# Mutating a minibinder against a heme oxygenase

The target is the biliverdin-producing heme oxygenase from Rhodobacterales.

Target sequence: MGPLWQRTRDVHHRAEQHPLAKAMMDGTISPQHWADWLNAQLTLQRVLDPYLPPAVQRSAALAGDLLSMLPIVARPNKAAQDHAERLTDIQSVFGAAYILIGSYKRGGRVIEKAMQAKGLDLPSSHVRFEDNADAERFVTRLRERRDLGDAAYRTFAAIIDIMDEIHGEEAG

Starting binder: MKKKFSSKEDLEELRRLRRELKEAFRRFFQALIDPDVSPEEEEELFEELKEADREYVEAKERVQ

Co-folded model of the target and the binder:
Amino acid sequence: MGPLWQRTRDVHHRAEQHPLAKAMMDGTISPQHWADWLNAQLTLQRVLDPYLPPAVQRSAALAGDLLSMLPIVARPNKAAQDHAERLTDIQSVFGAAYILIGSYKRGGRVIEKAMQAKGLDLPSSHVRFEDNADAERFVTRLRERRDLGDAAYRTFAAIIDIMDEIHGEEAG
Amino acid sequence: MKKKFSSKEDLEELRRLRRELKEAFRRFFQALIDPDVSPEEEEELFEELKEADREYVEAKERVQ
């Protein structure tokens, strides 16, 4: 069990317990909050994707999903903008890559199924990878790097702040 | 040793180093996916990434 897992365990649990995260897992999230969530992810991925191999880039999928949600217009997210500005060194980039891509690969499928089970017609193409084996290998190999613990923690902390901001705004 | 480039030369160097840093990230991350890359080769790419990061940070500090 690597240091990354130990440092991120509690904050990962806190993120999963957030009311917005529960709404996603229950398939009860409002379309407005979903758009806001996708836009926050896009804010991070636009900065992150230039560092990533094509197999795990998600900006195009996120942008396409948001476009398909018009006339619902996503609201900007200050916490996401602030964290995006900090994606400038090895630790921050590794942490963001691991947490975001890992969440799409694993948590994203659960959320997609929950929304489908509730009959929500919300786009989630960002959680589907053209090459699942490459995406899985990427996440697994990043998880094995011992030097990521603090960065993964900071990324989860930013995600909690992102969700706080969205949850504090009207569901539409 | 204190170093100071001109503002134009500083910005050009910073831009070059940022591009090189992004390329080093991509090579390293691609190596994580590629099963044909040896552990030794992967570690060499990681060392190159650390060097690119150090150079970028040092250049950024000279501008600030």

Every structure and binding effect described here is a computed prediction, not a measurement.

Step 1. The binder mutations Phe25→Val and Lys60→Gln together rank worse than the starting design, which remains the incumbent. Phe25, on the binder's first helix, lies against the target's Tyr51, Asp89, Ile90, Val93 and Phe94, while the smaller valine reaches only Tyr51. Position 60 grazes the target's Thr88 either way, so the lost packing is the likelier cause.

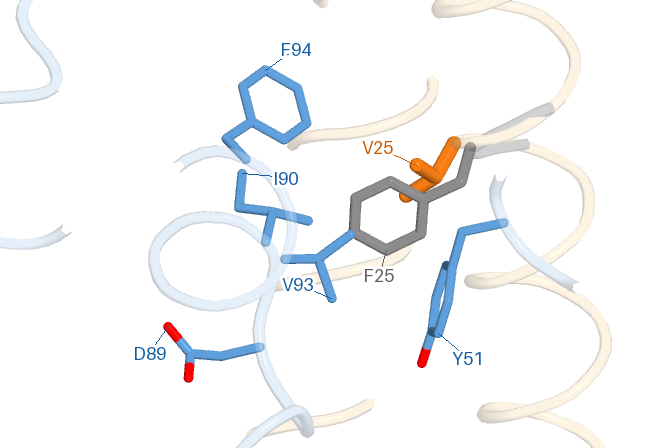
Phe25→Val beside the target's Tyr51, Asp89, Ile90, Val93 and Phe94, with the old side chain gray, the new one orange and target residues blue. Only one of the repeated predictions is pictured each time, with dashes for its possible hydrogen bonds; the discussion ignores those that don't recur across predictions.

Step 2. Phe29→Met with Lys50→Asn is predicted to diminish binding. Phe29 fills a broad hydrophobic patch on the target. Methionine keeps Pro53, Phe94 and Phe138 there but gives up Tyr51, Leu52, Val93 and Leu142. On the second helix, Asn50 also has less contact with the target's Ile90 than lysine did, so either mutation could contribute.

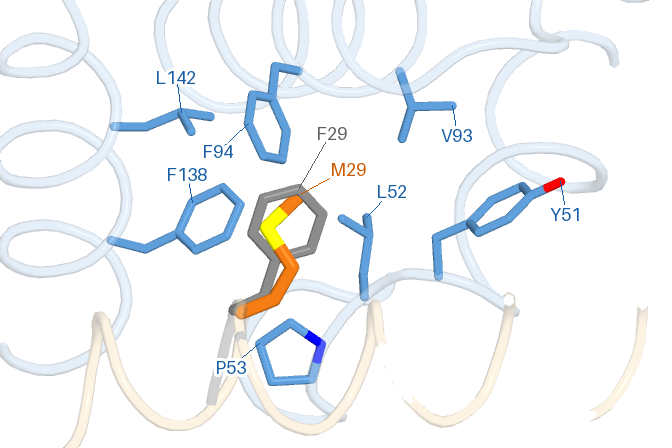
Phe29→Met among the target's Tyr51, Leu52, Pro53, Val93, Phe94, Phe138 and Leu142.

Step 3. Leu32→Glu ranks far worse. Leucine rests against the target's Arg141 and Leu142 and makes a backbone hydrogen bond to Arg137. Glutamate gains a salt bridge to Arg141 but loses the other two partners. An ion pair apparently cannot repay the cost of placing a charge in this partly greasy spot.

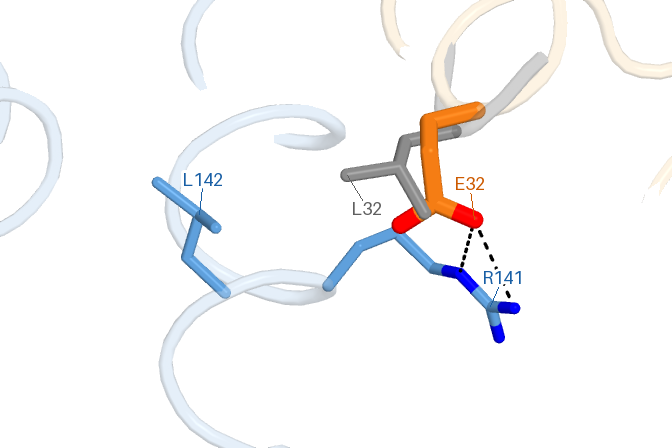
Leu32→Glu next to the target's Arg141 and Leu142.

Step 4. Phe25→Ile leaves predicted binding about the same, and the incumbent stays. Isoleucine retains only the target's Tyr51 and Val93, but the binder's Arg18, Phe29 and Leu32 pick up contacts with Thr88, Ala97 and Phe138, respectively, which may compensate. A ring does not seem essential at position 25.

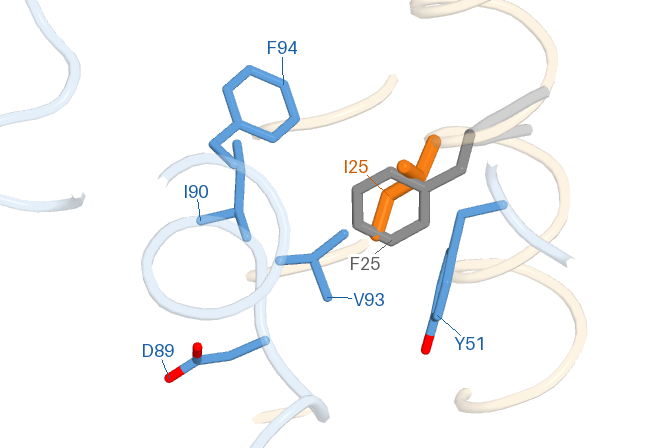
Phe25→Ile with the target's Tyr51, Asp89, Ile90, Val93 and Phe94.

Step 5. The combination of Phe25→Glu, Asp53→Glu and Lys60→Arg is predicted to bind far worse. Glu25 brings a charge to a hydrophobic patch and keeps only the target's Tyr51. Glu53 gains a hydrogen bond to the target's Ile90 backbone but approaches the like-charged Asp89, while Arg60 finds no lasting partner. The binder's Glu42 also loses its salt bridge to Arg141. Both new acids are plausible culprits.

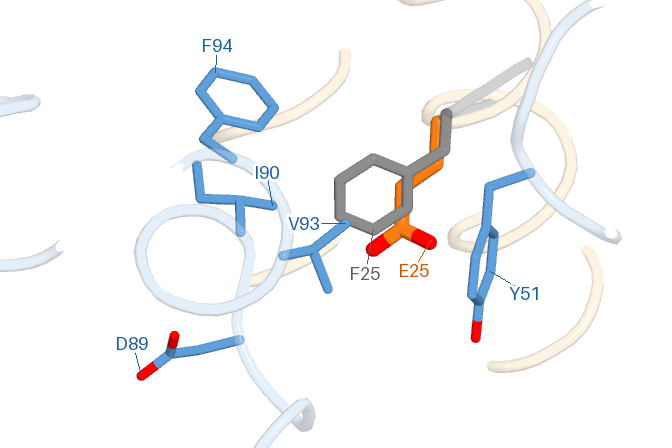
Phe25→Glu facing the target's Tyr51, Asp89, Ile90, Val93 and Phe94.

Step 6. With Phe25→Leu and Phe28→Arg, the design ranks far worse. Phe28 had leaned on the target's Phe94 and Arg145, and the mutant cannot be placed reliably enough to read new contacts. Since isoleucine is tolerated at 25, suspicion falls on Arg28, which would put a positive charge near Arg145.

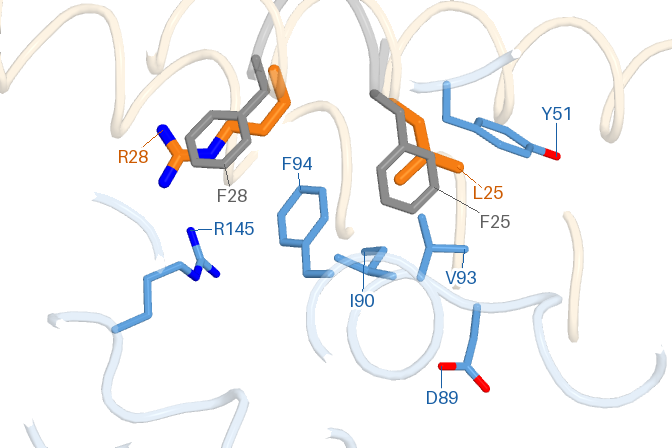
Phe25→Leu and Phe28→Arg, shown with the target's Tyr51, Asp89, Ile90, Val93, Phe94 and Arg145.

Step 7. Pairing Phe28→Trp with Glu42→Gln is predicted to diminish binding sharply. Again the binding geometry is uncertain. Tryptophan may be too bulky beside the target's Phe94, and neutral glutamine cannot reproduce Glu42's salt bridges to the target's Arg141 and Arg145. This step cannot separate the two effects.

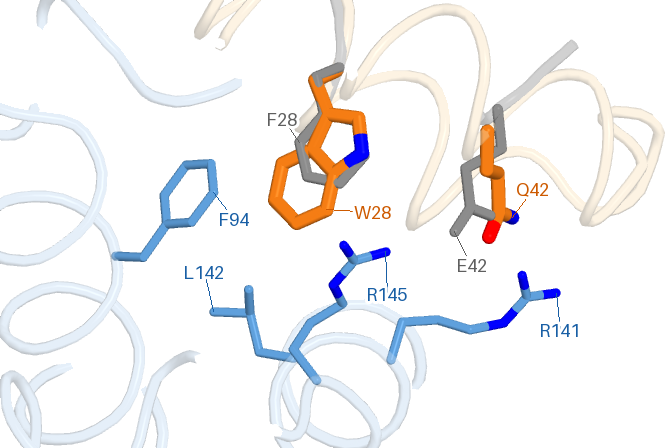
Phe28→Trp and Glu42→Gln near the target's Phe94, Arg141, Leu142 and Arg145.

Step 8. Glu42→Asp is predicted to bind worse. Aspartate has the same charge but is one carbon shorter. It loses the salt bridges to the target's Arg141 and Arg145, and merely brushes the latter. Reach evidently matters here as well as charge.

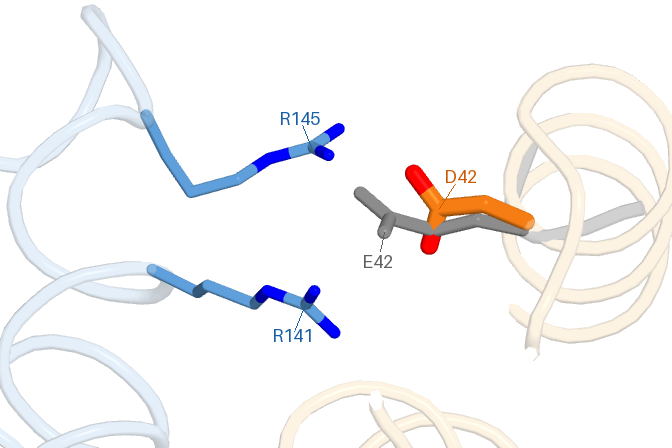
Glu42→Asp alongside the target's Arg141 and Arg145.

Step 9. Gln30→Met plus Glu43→Met ranks worse. Met30 settles against the target's Pro53, which glutamine only skimmed. Met43, however, drops Glu43's salt bridge to the target's Arg145, and the binder's Glu42 loses its own link to that arginine. The lost charge pairing may be part of the cost.

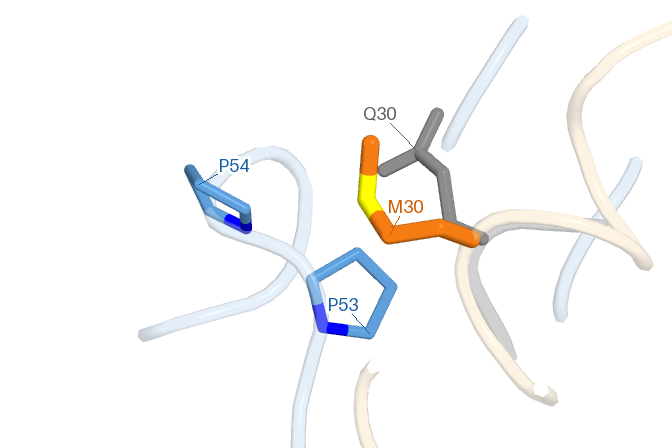
Gln30→Met by the target's Pro53 and Pro54.

Step 10. On its own, Gln30→Met is also predicted to diminish binding. Methionine again trades light contact with the target's Pro53 and Pro54 for firmer contact with Pro53, which does not explain the decline. It does mean that the previous result cannot simply be blamed on Met43.

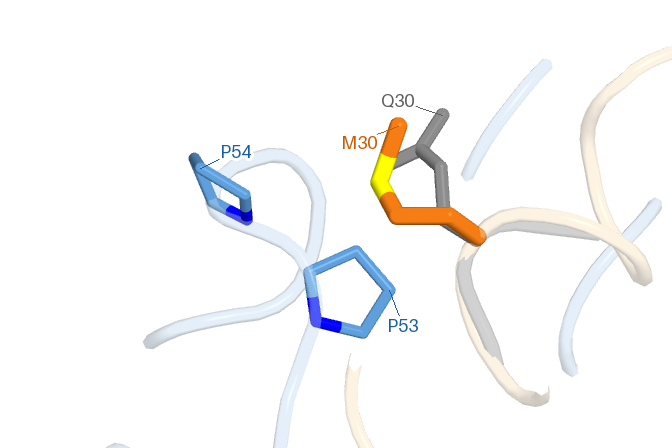
The lone Gln30→Met mutation with the target's Pro53 and Pro54.

Step 11. Ile33→Glu is predicted to bind far worse. Isoleucine nestles among the target's Pro53, Asp134 and Phe138, with a backbone hydrogen bond to Arg137. The mutant has no dependable docked arrangement. Glutamate would probably sacrifice the nonpolar packing and be repelled by Asp134.

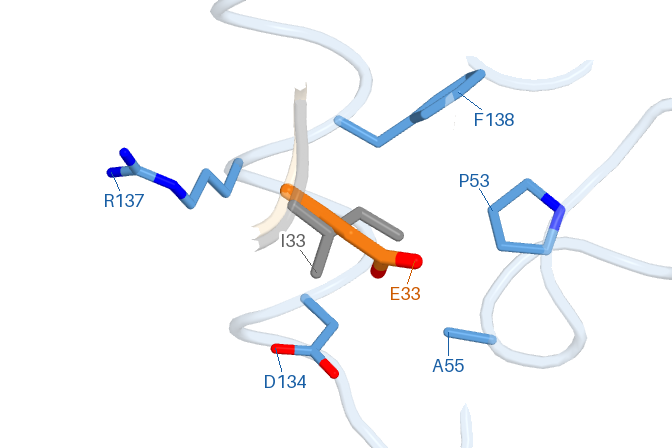
Ile33→Glu amid the target's Pro53, Ala55, Asp134, Arg137 and Phe138.

Step 12. Lys50→Gly ranks worse. Lysine lies along the target's Ile90, whereas glycine, with no side chain, makes only faint contact. Glycine is also a poor helix former and may loosen the binder's second helix.

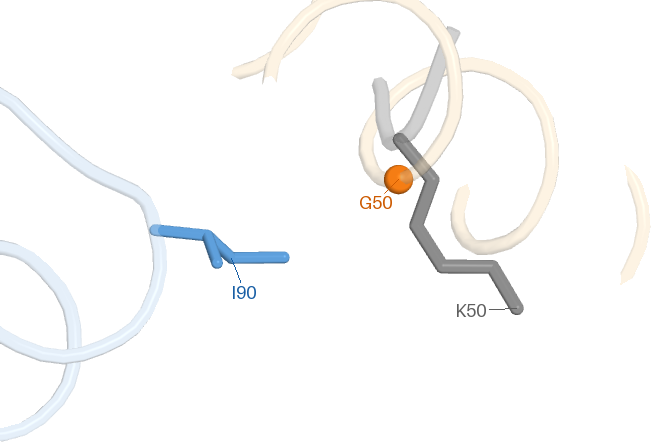
Lys50→Gly opposite the target's Ile90.

Step 13. Arg18→Leu is predicted to boost binding, and this design becomes the incumbent. Arginine had no persistent partner on the target, and leucine just reaches Tyr51. A nonpolar group may suit the edge of that ring, though so light a touch is a thin explanation for the gain.

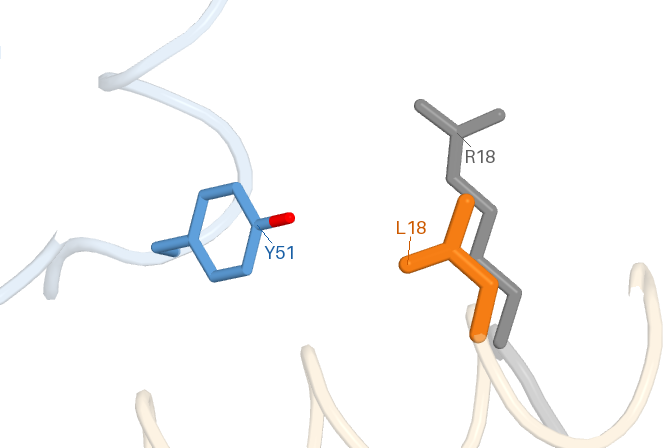
Arg18→Leu near the target's Tyr51.

Step 14. Adding Leu21→Tyr and Glu47→Arg ranks better, and both mutations carry forward. Leu21 only grazed the target's Thr88. Tyrosine fits against Tyr51 and Ile90 and hydrogen-bonds to the backbone of Thr88 and Ile90, making use of both its ring and its polar tip. Position 47 stays clear of the target, so Tyr21 is the likelier source of the gain, although it is not tested alone.

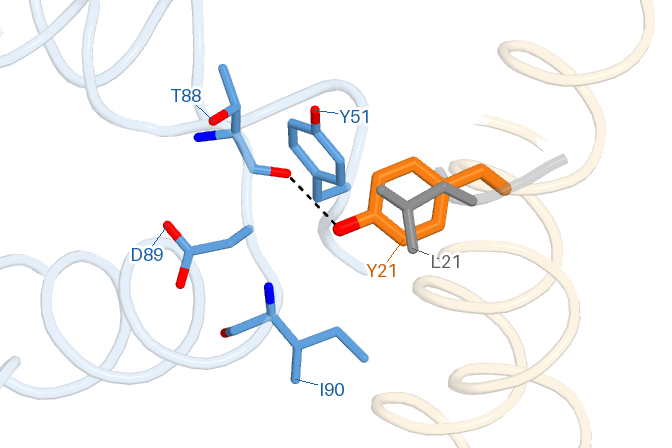
Leu21→Tyr with the target's Tyr51, Thr88, Asp89 and Ile90.

Step 15. Together, Leu14→Tyr, Lys22→Gln and Asp53→Tyr are predicted to bind worse, and the incumbent holds. The binder docks differently: Tyr53 meets the target's Pro50, where Asp53 had met Ile90, and position 22 loses its hold on Pro50 and Tyr51. Position 14 is out of contact before and after. The bulky Tyr53 may drive the shift, but that is an inference.

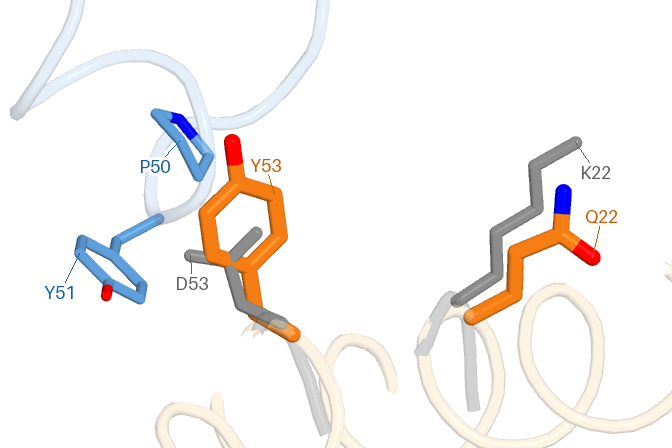
Asp53→Tyr and Lys22→Gln by the target's Pro50 and Tyr51, with the old binder laid onto the new pose.

Step 16. Lys22→Gln, Phe46→Glu and Lys50→Ile are jointly predicted to boost binding, giving a new incumbent with all three. Gln22 keeps lysine's contacts with the target's Pro50 and Tyr51, and position 50 touches Ile90 only lightly before and after. Position 46 exchanges packing against the target's Phe94 and Asp147 for a salt bridge to Arg145. That ion pair may outweigh some packing lost by the binder's Phe28 and Phe29, though no single mutation can claim the credit.

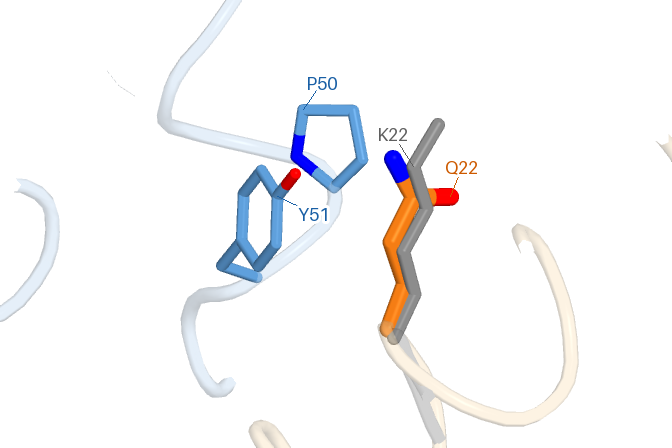
Lys22→Gln against the target's Pro50 and Tyr51.

Step 17. Glu43→Ala ranks about the same and is not kept. Glu43 paired with the target's Arg145 in the starting design, but in the incumbent it has no lasting contact, and neither does alanine. With the binder's Glu46 now engaging that arginine, the acid at 43 appears dispensable.

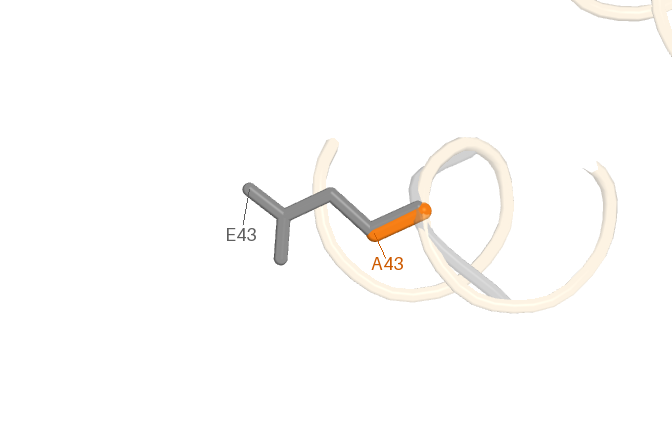
Glu43→Ala, with no target residue close enough to draw.

Step 18. Met1→Asn, Pro35→Lys and Glu44→Lys leave predicted binding essentially unchanged, so the incumbent stands. Positions 1 and 44 do not engage the target in either form. In a binder loop, Lys35 lies more fully against the target's Arg137 than proline did, but the like charges may offset any benefit.

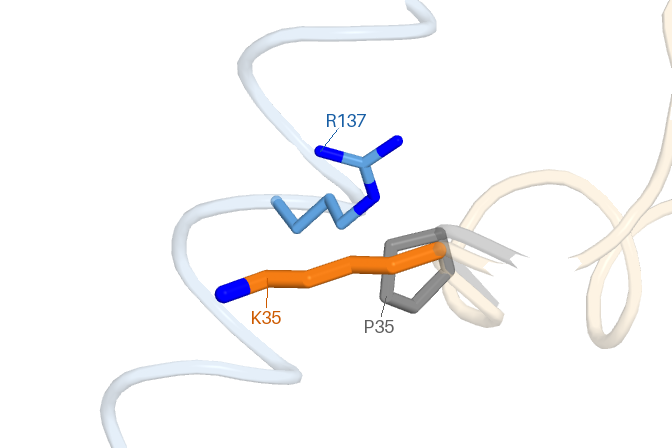
Pro35→Lys beside the target's Arg137.

The best design is the one from step 16, carrying Arg18→Leu, Leu21→Tyr, Lys22→Gln, Phe46→Glu, Glu47→Arg and Lys50→Ile. It is predicted to bind far better than the starting design, and its interface is modelled with confidence.

Final binder: MKKKFSSKEDLEELRRLLREYQEAFRRFFQALIDPDVSPEEEEELERELIEADREYVEAKERVQ

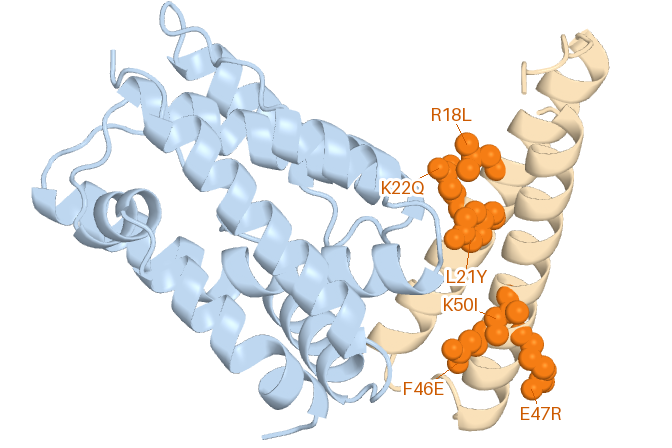
The final complex, with the target pale blue, the binder pale orange and side chains that differ from the start as orange spheres.

For this target, the predictions favor a hydrophobic face on the binder's first helix. Phe25, Phe28, Phe29, Leu32 and Ile33 cover a target surface that includes Tyr51, Pro53, Ile90, Val93, Phe94 and Phe138, with isoleucine an acceptable alternative at 25. At one end, the favored design has leucine at 18 and a tyrosine at 21 that hydrogen-bonds to the target backbone, while Gln22 and Arg26 lie against the target's Pro50 and Tyr51.

On the second helix, the predictions favor glutamates at 42 and 46, long enough to reach the target's Arg141 and Arg145, with Leu49 and Asp53 resting against its Ile90. They argue against acids within the hydrophobic face, even where a salt bridge is on offer, and against aspartate at 42, methionine at 30 and glycine at 50. Valine at 25, arginine or tryptophan at 28, methionine at 29 and larger residues at 53 also look unfavorable, though each is seen only alongside other mutations.